# Designing a minibinder against a Sphingopyxis DUF3168 domain-containing protein

The target is a DUF3168 domain-containing protein from Sphingopyxis, possibly a single domain of it.

Target sequence: MIDATVTYSLSPGMLADLMVTAIEGGCGYWAHELELVSGTDLFEPPYYADPRFYCSPFKLALTDCEGDVHTIDADTLAKGWRLLNELYPRRALAVVDETYDAEDADVFLQLAVYGEIVYG

Starting binder sequence: VSEEDLREFIREFTRSQSEVFEKYGPAETVEELREILEKMSPEDRKLFARTFFLHIMEELKKRKDAEGYEELYEELFELQREYARKYRRR

Predicted starting complex, target first:
Amino acid sequence: MIDATVTYSLSPGMLADLMVTAIEGGCGYWAHELELVSGTDLFEPPYYADPRFYCSPFKLALTDCEGDVHTIDADTLAKGWRLLNELYPRRALAVVDETYDAEDADVFLQLAVYGEIVYG
Amino acid sequence: VSEEDLREFIREFTRSQSEVFEKYGPAETVEELREILEKMSPEDRKLFARTFFLHIMEELKKRKDAEGYEELYEELFELQREYARKYRRR
């Protein structure tokens, strides 16, 4: 028996694309509002689409449909990526292969925010 | 700066979601929007909702000085909550 562990990292570019897909295509049925609390916002709108946004400290506030406010920062997104790989490896592979869809991105965002899939 | 301006906003926004609203027509009020959502197939409704509420709230913020803004905001929020609760896993 041979065991191997493979770790996939998200580049700023891959993370930006994943966040655009989640925010603009995936989460709108449960996510009510997204606010930039801190971070670089000197880019062309929307700020979360620019890979450079993820290269320095940032904080977002996401208000869900129940009115609960969730902080999103680099640690939150790292948690989401870890959980996606641990719990939904086919979806995580689709992200790496750039074949994922809005549902995959939504699952990533929910894992980041809630630690589990709450909606859908 | 009037309620007519906000009705036009809803109409133009729902029209811009064109592929879904070509089939169901545009809305001018949140109540009309609720009626349209109820007519949608489960598949159309799911696809539509994934993009709609966050995007319309983002665009509405550009009109936060409009008369009736707070009421429209709360109506859209309530509609989203009603919808999302149907898909909550627990």

All structures and binding outcomes here are a computer model's predictions, not measurements.

## 1. What do Y73L and A84F do together?

This candidate is far less likely to bind than the starting design, by the model. Both positions lie in the binder's helix 5, where Y73 hydrogen-bonds to the target's H32 and E33, and A84 nestles against its W30, C65 and Y119. Leucine cannot make those hydrogen bonds, and phenylalanine may be too large for the alanine's space. The model cannot place the candidate reliably, so either mutation could be responsible, and the starting design remains the current lead.

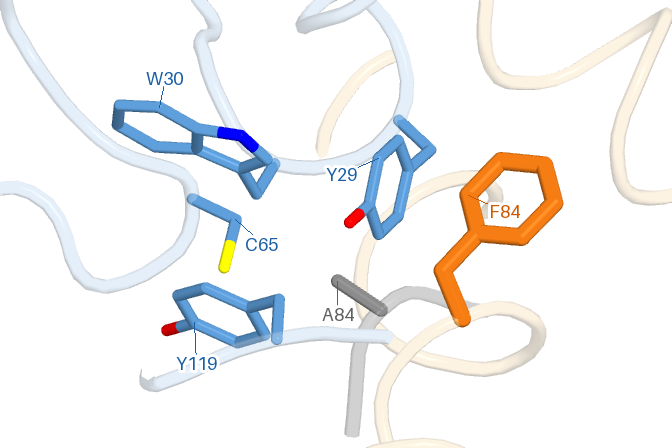
A84F overlaid on the earlier design's pose near target Y29, W30, C65 and Y119, with the old side chain gray, the new one orange and the target's residues blue. Here and below, any dashes link polar atoms that lie close in one sampled model; the text goes by what most predictions agree on, which may be fewer bonds.

## 2. How does Y87F affect the design?

Predicted affinity is essentially unchanged. Binder Y87, late in helix 5, forms a backbone-to-backbone hydrogen bond with the target's G120, and phenylalanine keeps it. The tyrosine hydroxyl therefore seems dispensable, and the current lead stays as it is.

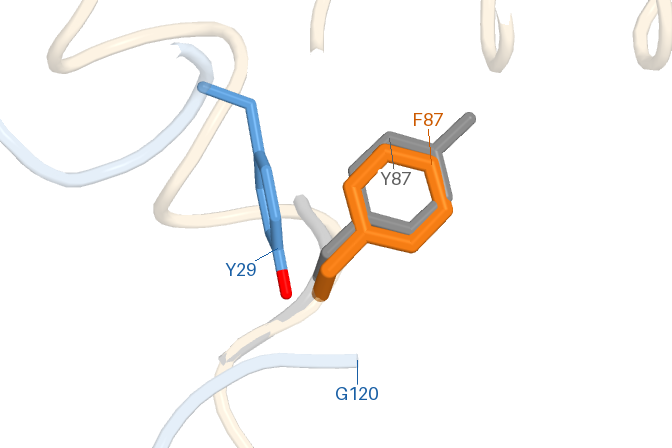
Y87F beside target Y29 and G120.

## 3. What comes of pairing S18R with Q80R?

The modelled interface deteriorates, and the pair is dropped. Binder position 18, in a loop, has no consistent target contact with either residue. Q80, in helix 5, hydrogen-bonds to the target's H32 and to the backbone of G28 and A31, while resting against Y29, H32 and C65.

Arginine keeps those bonds but loses C65. In helix 4, binder A49 also loses its backbone bond to target Y29, and L54 shifts from target I23 and E33 to E24. The longer side chain may push the binder out of register, though S18R could contribute too.

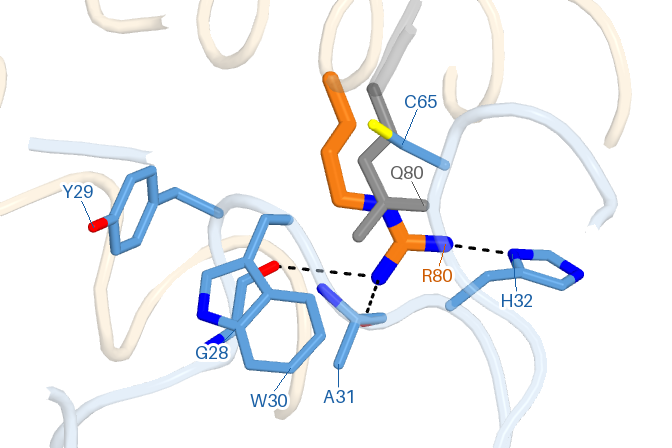
Q80R among target G28, Y29, W30, A31, H32 and C65.

## 4. How does the binder fare with A49S and R50L?

Together they are expected to reduce affinity, so neither is kept. In helix 4, serine preserves the backbone hydrogen bond from position 49 to target Y29. Binder R50 does much more: it lies against the target's G26 and Y29, hydrogen-bonds to the G26 backbone and forms a salt bridge with D106. Leucine retains only the position's backbone bond to target G28. Losing arginine's reach and charge is the likelier cause, although the two mutations are not separated here.

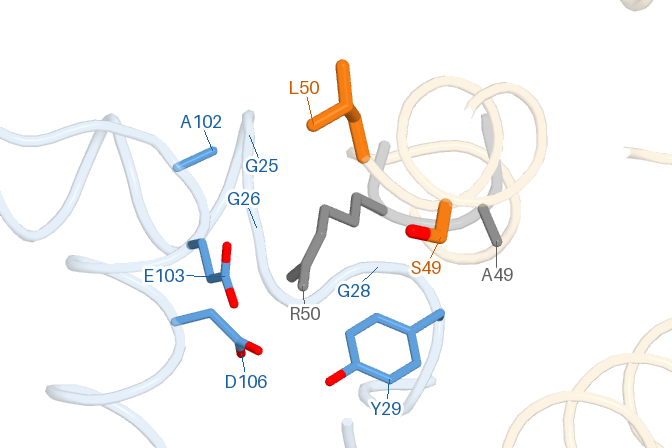
R50L and A49S near target G26, G28, Y29, E103 and D106.

## 5. What happens with R50Q and A84P?

The candidate is predicted to bind far more weakly and is set aside. No dependable binding arrangement emerges, so the explanation rests on chemistry. Glutamine can form hydrogen bonds but lacks the charge for R50's salt bridge to target D106. Proline may distort helix 5 just where A84 meets the target's W30, C65 and Y119. Either or both could account for the loss.

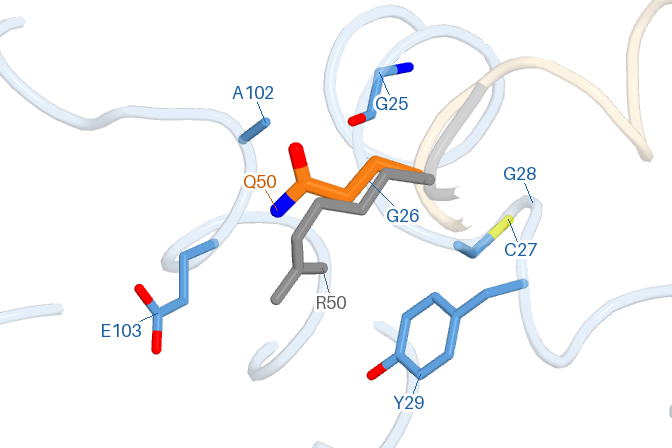
R50Q overlaid on the earlier design's pose, near target G25, G26, G28, Y29 and E103.

## 6. What is the effect of R88L?

By the model, binding becomes less likely, and the arginine stays. From the loop after helix 5, binder R88 lies along the target's V118 and Y119 and hydrogen-bonds to Y119. Leucine gives these up and touches target Y29 instead.

The effect spreads. Binder R50 gains a contact with target G25, and Q80 a bond to the Y29 backbone, but R50 loses its G26 hydrogen bond, its Y29 contact and its D106 salt bridge. R88 may thus help hold the whole binder in position.

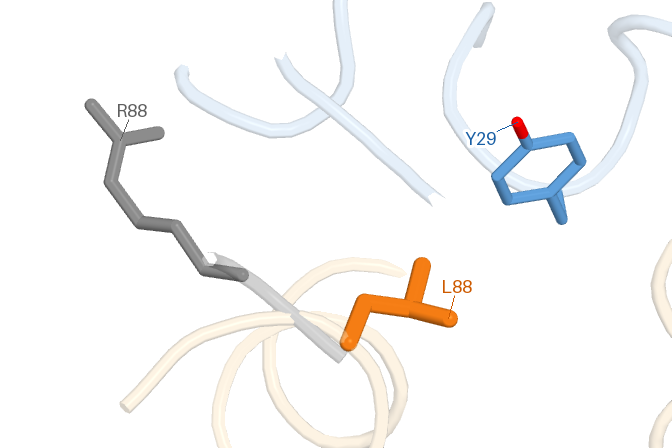
R88L near target Y29, with the old binder overlaid on the new pose.

## 7. What does A49G change?

The modelled interface holds steady. Glycine makes the same backbone hydrogen bond to target Y29 as alanine, which suggests that the methyl group at this helix 4 position adds little. With nothing gained, the current lead keeps A49.

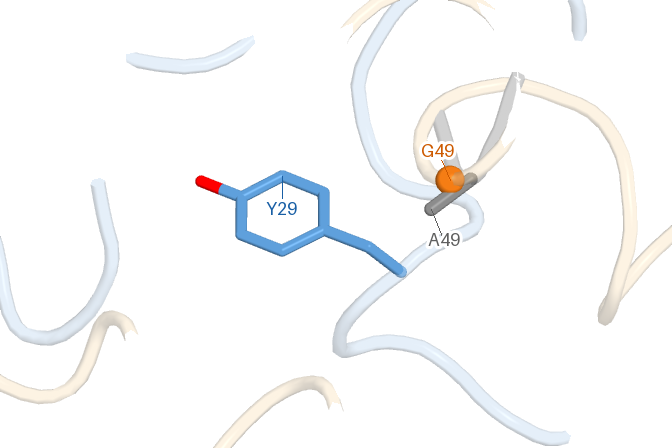
A49G next to target Y29.

## 8. How does the design respond to L37M?

L37M is expected to enhance affinity, and this candidate becomes the current lead. Position 37 is in the binder's helix 3, and neither leucine nor methionine maintains contact with the target, so the contacts do not explain the gain. The more flexible methionine might adjust packing within the binder, but that is conjecture.

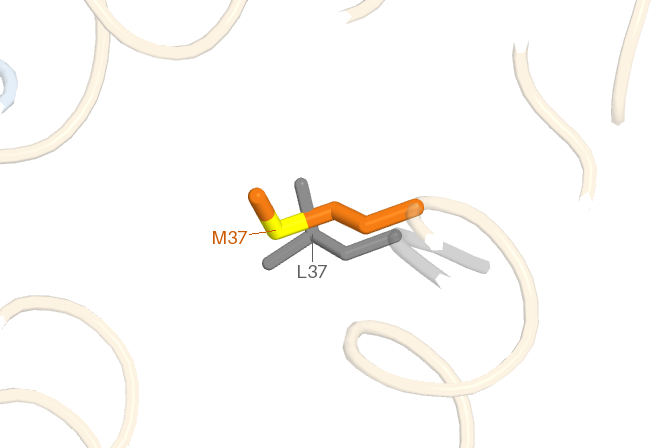
L37M, with no target residue near enough to be drawn.

## 9. What follows from R50Y?

The binder is predicted to bind more weakly, so R50 is retained. Tyrosine still rests on the target's G26 and Y29 and keeps the backbone bond to G28, while binder F77 picks up a contact with target G67. Missing are the hydrogen bond to the G26 backbone and the salt bridge to D106. Packing alone apparently cannot replace arginine's polar interactions, a reading that also fits the leucine and glutamine candidates.

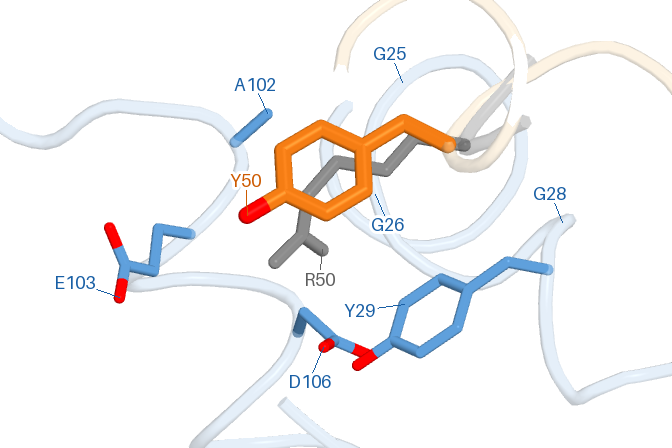
R50Y near target G26, G28, Y29, E103 and D106.

## 10. What does L54F do?

Predicted binding stays about the same. In the current lead, L54 of helix 4 touches target E33, whereas the larger phenylalanine lies against I23 and E24. Elsewhere, binder Y73 gains a hydrogen bond to target E33, and binder Y83 loses its contact with target Y29. These exchanges seem to balance, and the mutation is not adopted at this step.

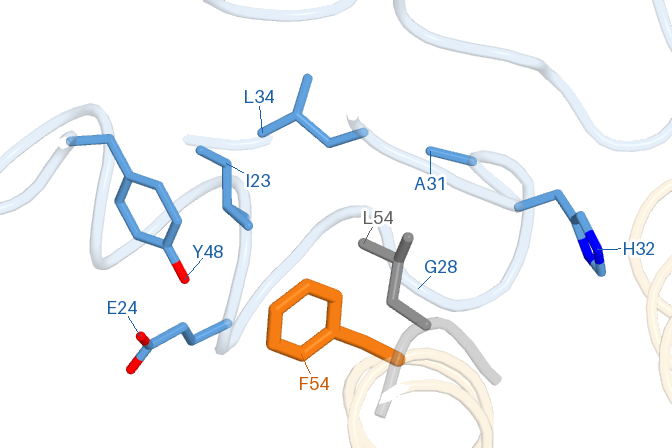
L54F near target I23, E24, A31, H32 and Y48.

## 11. How does R89M affect binding?

It is expected to reduce affinity and is not carried forward. Binder R89, in the final loop, rests on the target's I117 and V118 and hydrogen-bonds to the G120 backbone. Methionine keeps the position's backbone bond to V118 and extends the packing to Y119 and G120, but loses the G120 hydrogen bond.

Binder T51 also leaves target G25, while Y73 gains a bond to target E33. G120 ends the target sequence shown, and a polar, positive side chain may suit that chain end better than a hydrophobic one.

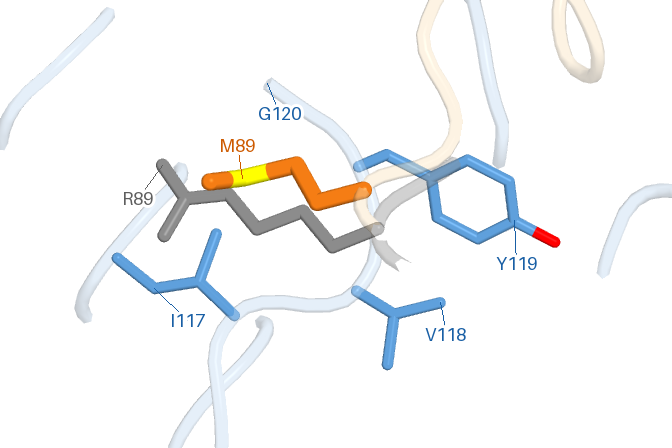
R89M alongside target I117, V118, Y119 and G120.

## 12. What do Q17R and F77Y do in combination?

The modelled interface improves, and both mutations enter the current lead. Binder position 17, in a loop, makes no lasting target contact before or after. In helix 5, Y77 keeps phenylalanine's packing against the target's H32 and C65, and adds hydrogen bonds to the backbone of D64 and G67. Binder H55 also comes into contact with target E24.

A hydroxyl that reaches the target's backbone without disturbing the ring's contacts is a plausible source of the gain, but this candidate cannot rule out a part for Q17R.

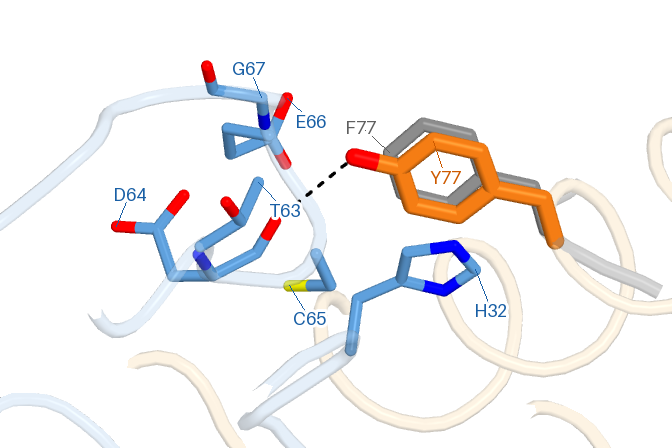
F77Y near target H32, D64, C65 and G67.

## 13. What is the result of P26V?

The candidate is about as likely to bind as the current lead, by the model. Position 26 sits in a binder loop and has no regular contact with the target as either proline or valine. The loop appears to tolerate the swap, but proline stays.

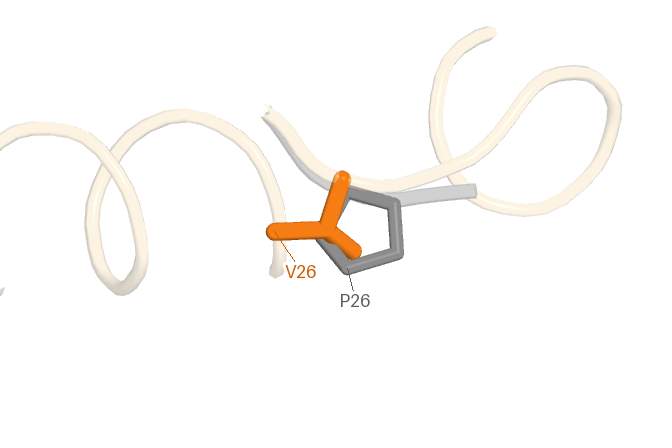
P26V, with no target residue within drawing range.

## 14. What happens when A49G accompanies Y77F?

This pair is predicted to bind more weakly, leaving the current lead in place. G49 keeps the backbone bond to target Y29. F77 still lies against the target's H32 and C65 but loses the hydrogen bonds to D64 and G67, and binder T51 slips away from target G25.

A49G alone made little difference in an earlier design, and R17 is still present. This points to the Y77 hydroxyl as the useful feature.

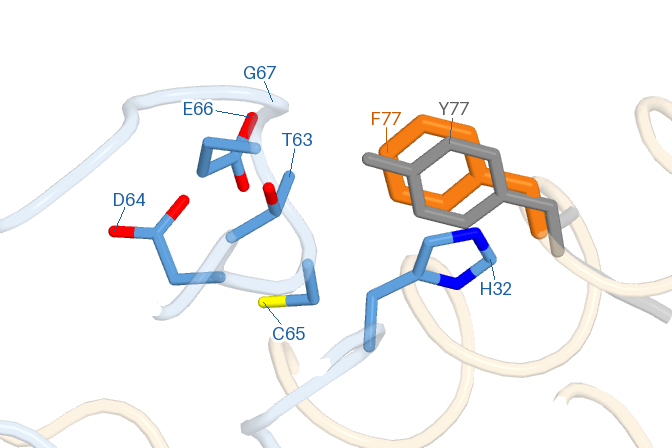
Y77F near target H32, D64, C65 and G67.

## 15. How do L54F and Y83I act together?

The candidate is predicted to bind more tightly and takes over as the current lead. Binder position 54 moves from the target's H32 and E33 to I23 and E24. In helix 5, Y83 touches target Y29, whereas I83 has no persistent contact.

Helix 4 gains contacts: binder K46 with target Y29, R50 with E103, and F53 with G28. In exchange, binder H55 leaves target E24, M57 leaves H32, and Q80 leaves Y29. Removing the ring at 83 may let helix 4 settle differently around Y29. L54F alone was neutral in an earlier design and Y83I is never tried alone, so the gain belongs to the pair.

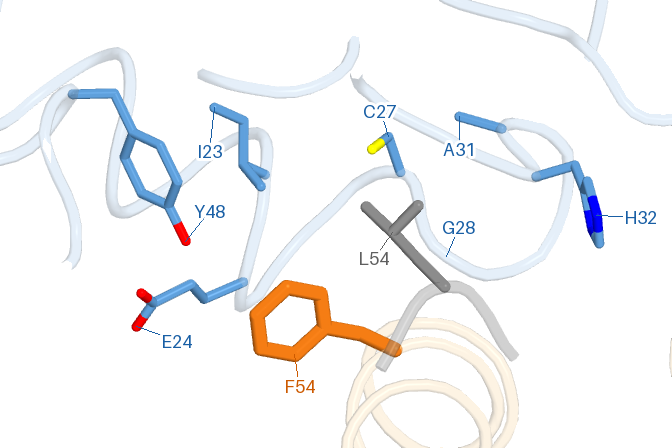
L54F near target I23, E24, G28, H32 and Y48.

## 16. What do T51Y and Y77W bring?

Expected affinity hardly moves, and neither mutation is kept. In helix 4, T51 rests on target G25, while the bulkier tyrosine only grazes E24 and G25. W77 maintains the packing on the target's H32 and C65, adds T63, and hydrogen-bonds to the backbone of C65 in place of D64 and G67.

Binder H55 gains a bond to the target's E24 backbone, and Q80 regains its contact with target Y29. Tryptophan may serve because it, like tyrosine, combines a ring with a hydrogen-bond donor, although the two mutations could also offset each other.

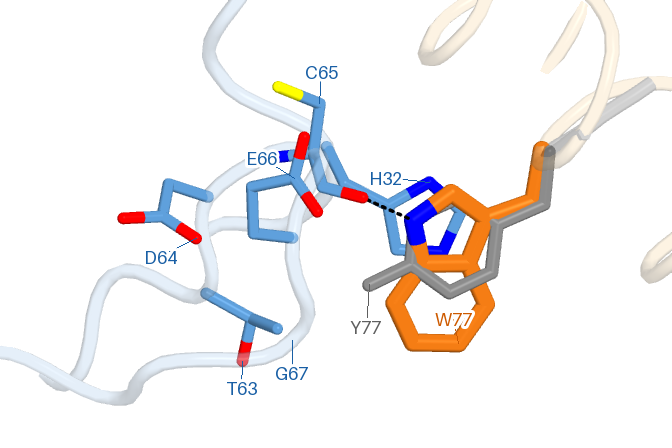
Y77W near target H32, T63, D64, C65 and G67.

## 17. What results from Y73N and A84Y?

The modelled interface deteriorates sharply, and the pair is discarded. The model finds no trustworthy placement for the binder. Asparagine is probably too short to reproduce Y73's packing and hydrogen bond with target H32, and tyrosine may crowd the target's W30, C65 and Y119. Every replacement of A84 accompanies a large predicted loss, which suggests a tight space, but each comes with a second mutation.

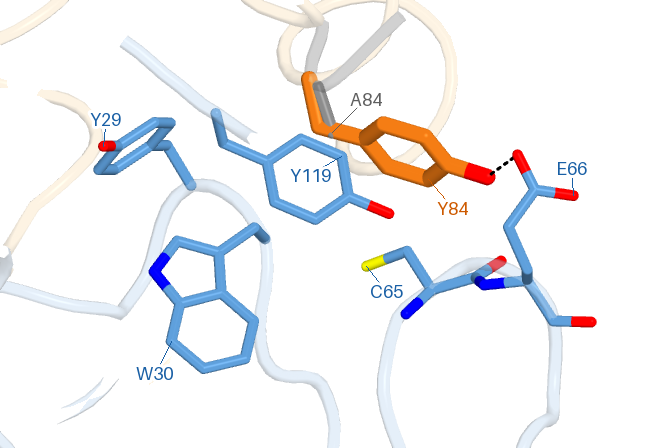
A84Y overlaid on the earlier design's pose, near target Y29, W30, C65, E66 and Y119.

## Which design ranks highest, and what does this target want?

The best design is candidate 15, which carries Q17R, L37M, L54F, F77Y and Y83I. It is predicted to bind far more tightly than the starting design, with a confidently modelled interface.

Final binder sequence: VSEEDLREFIREFTRSRSEVFEKYGPAETVEELREIMEKMSPEDRKLFARTFFFHIMEELKKRKDAEGYEELYEELYELQREIARKYRRR

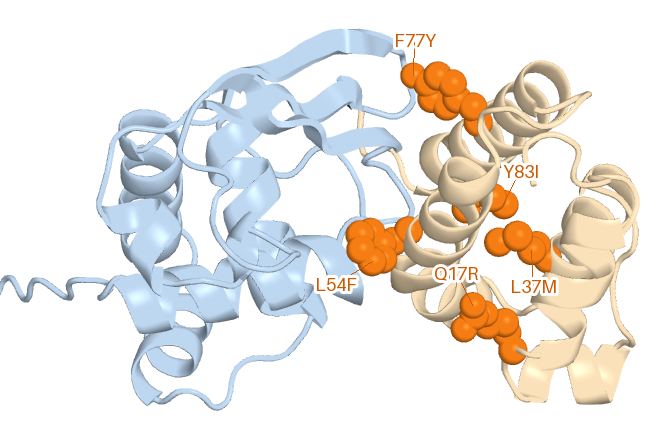
The final complex, with the target pale blue, the binder pale orange and the side chains that differ from the start as orange spheres.

The predictions favor a binder that engages the target's stretch from I23 to E33 with helices 4 and 5. On helix 4, they favor arginine at 50, which reaches the target's G26 backbone and D106. Position 49 bonds through its backbone and accepts alanine or glycine. F54, against target I23 and E24, is favored together with I83.

On helix 5, the predictions favor an aromatic hydrogen-bond donor at 77, near target H32 and C65: tyrosine, or perhaps tryptophan. They also support keeping Y73 against target H32, Q80 against the G28 and A31 backbone, and a small residue at 84, though these positions are changed only in pairs. Binder K61 and R85 form salt bridges with target E33 and E66 but are never varied. In the final loop, arginines at 88 and 89 suit the target's I117 to G120. Away from the interface, M37 is favored for reasons the contacts do not reveal.

The changes to avoid, by the model, are uncharged replacements for R50, hydrophobic replacements for R88 or R89, loss of the donor at 77, and probably arginine at 80 and large rings or proline at 84.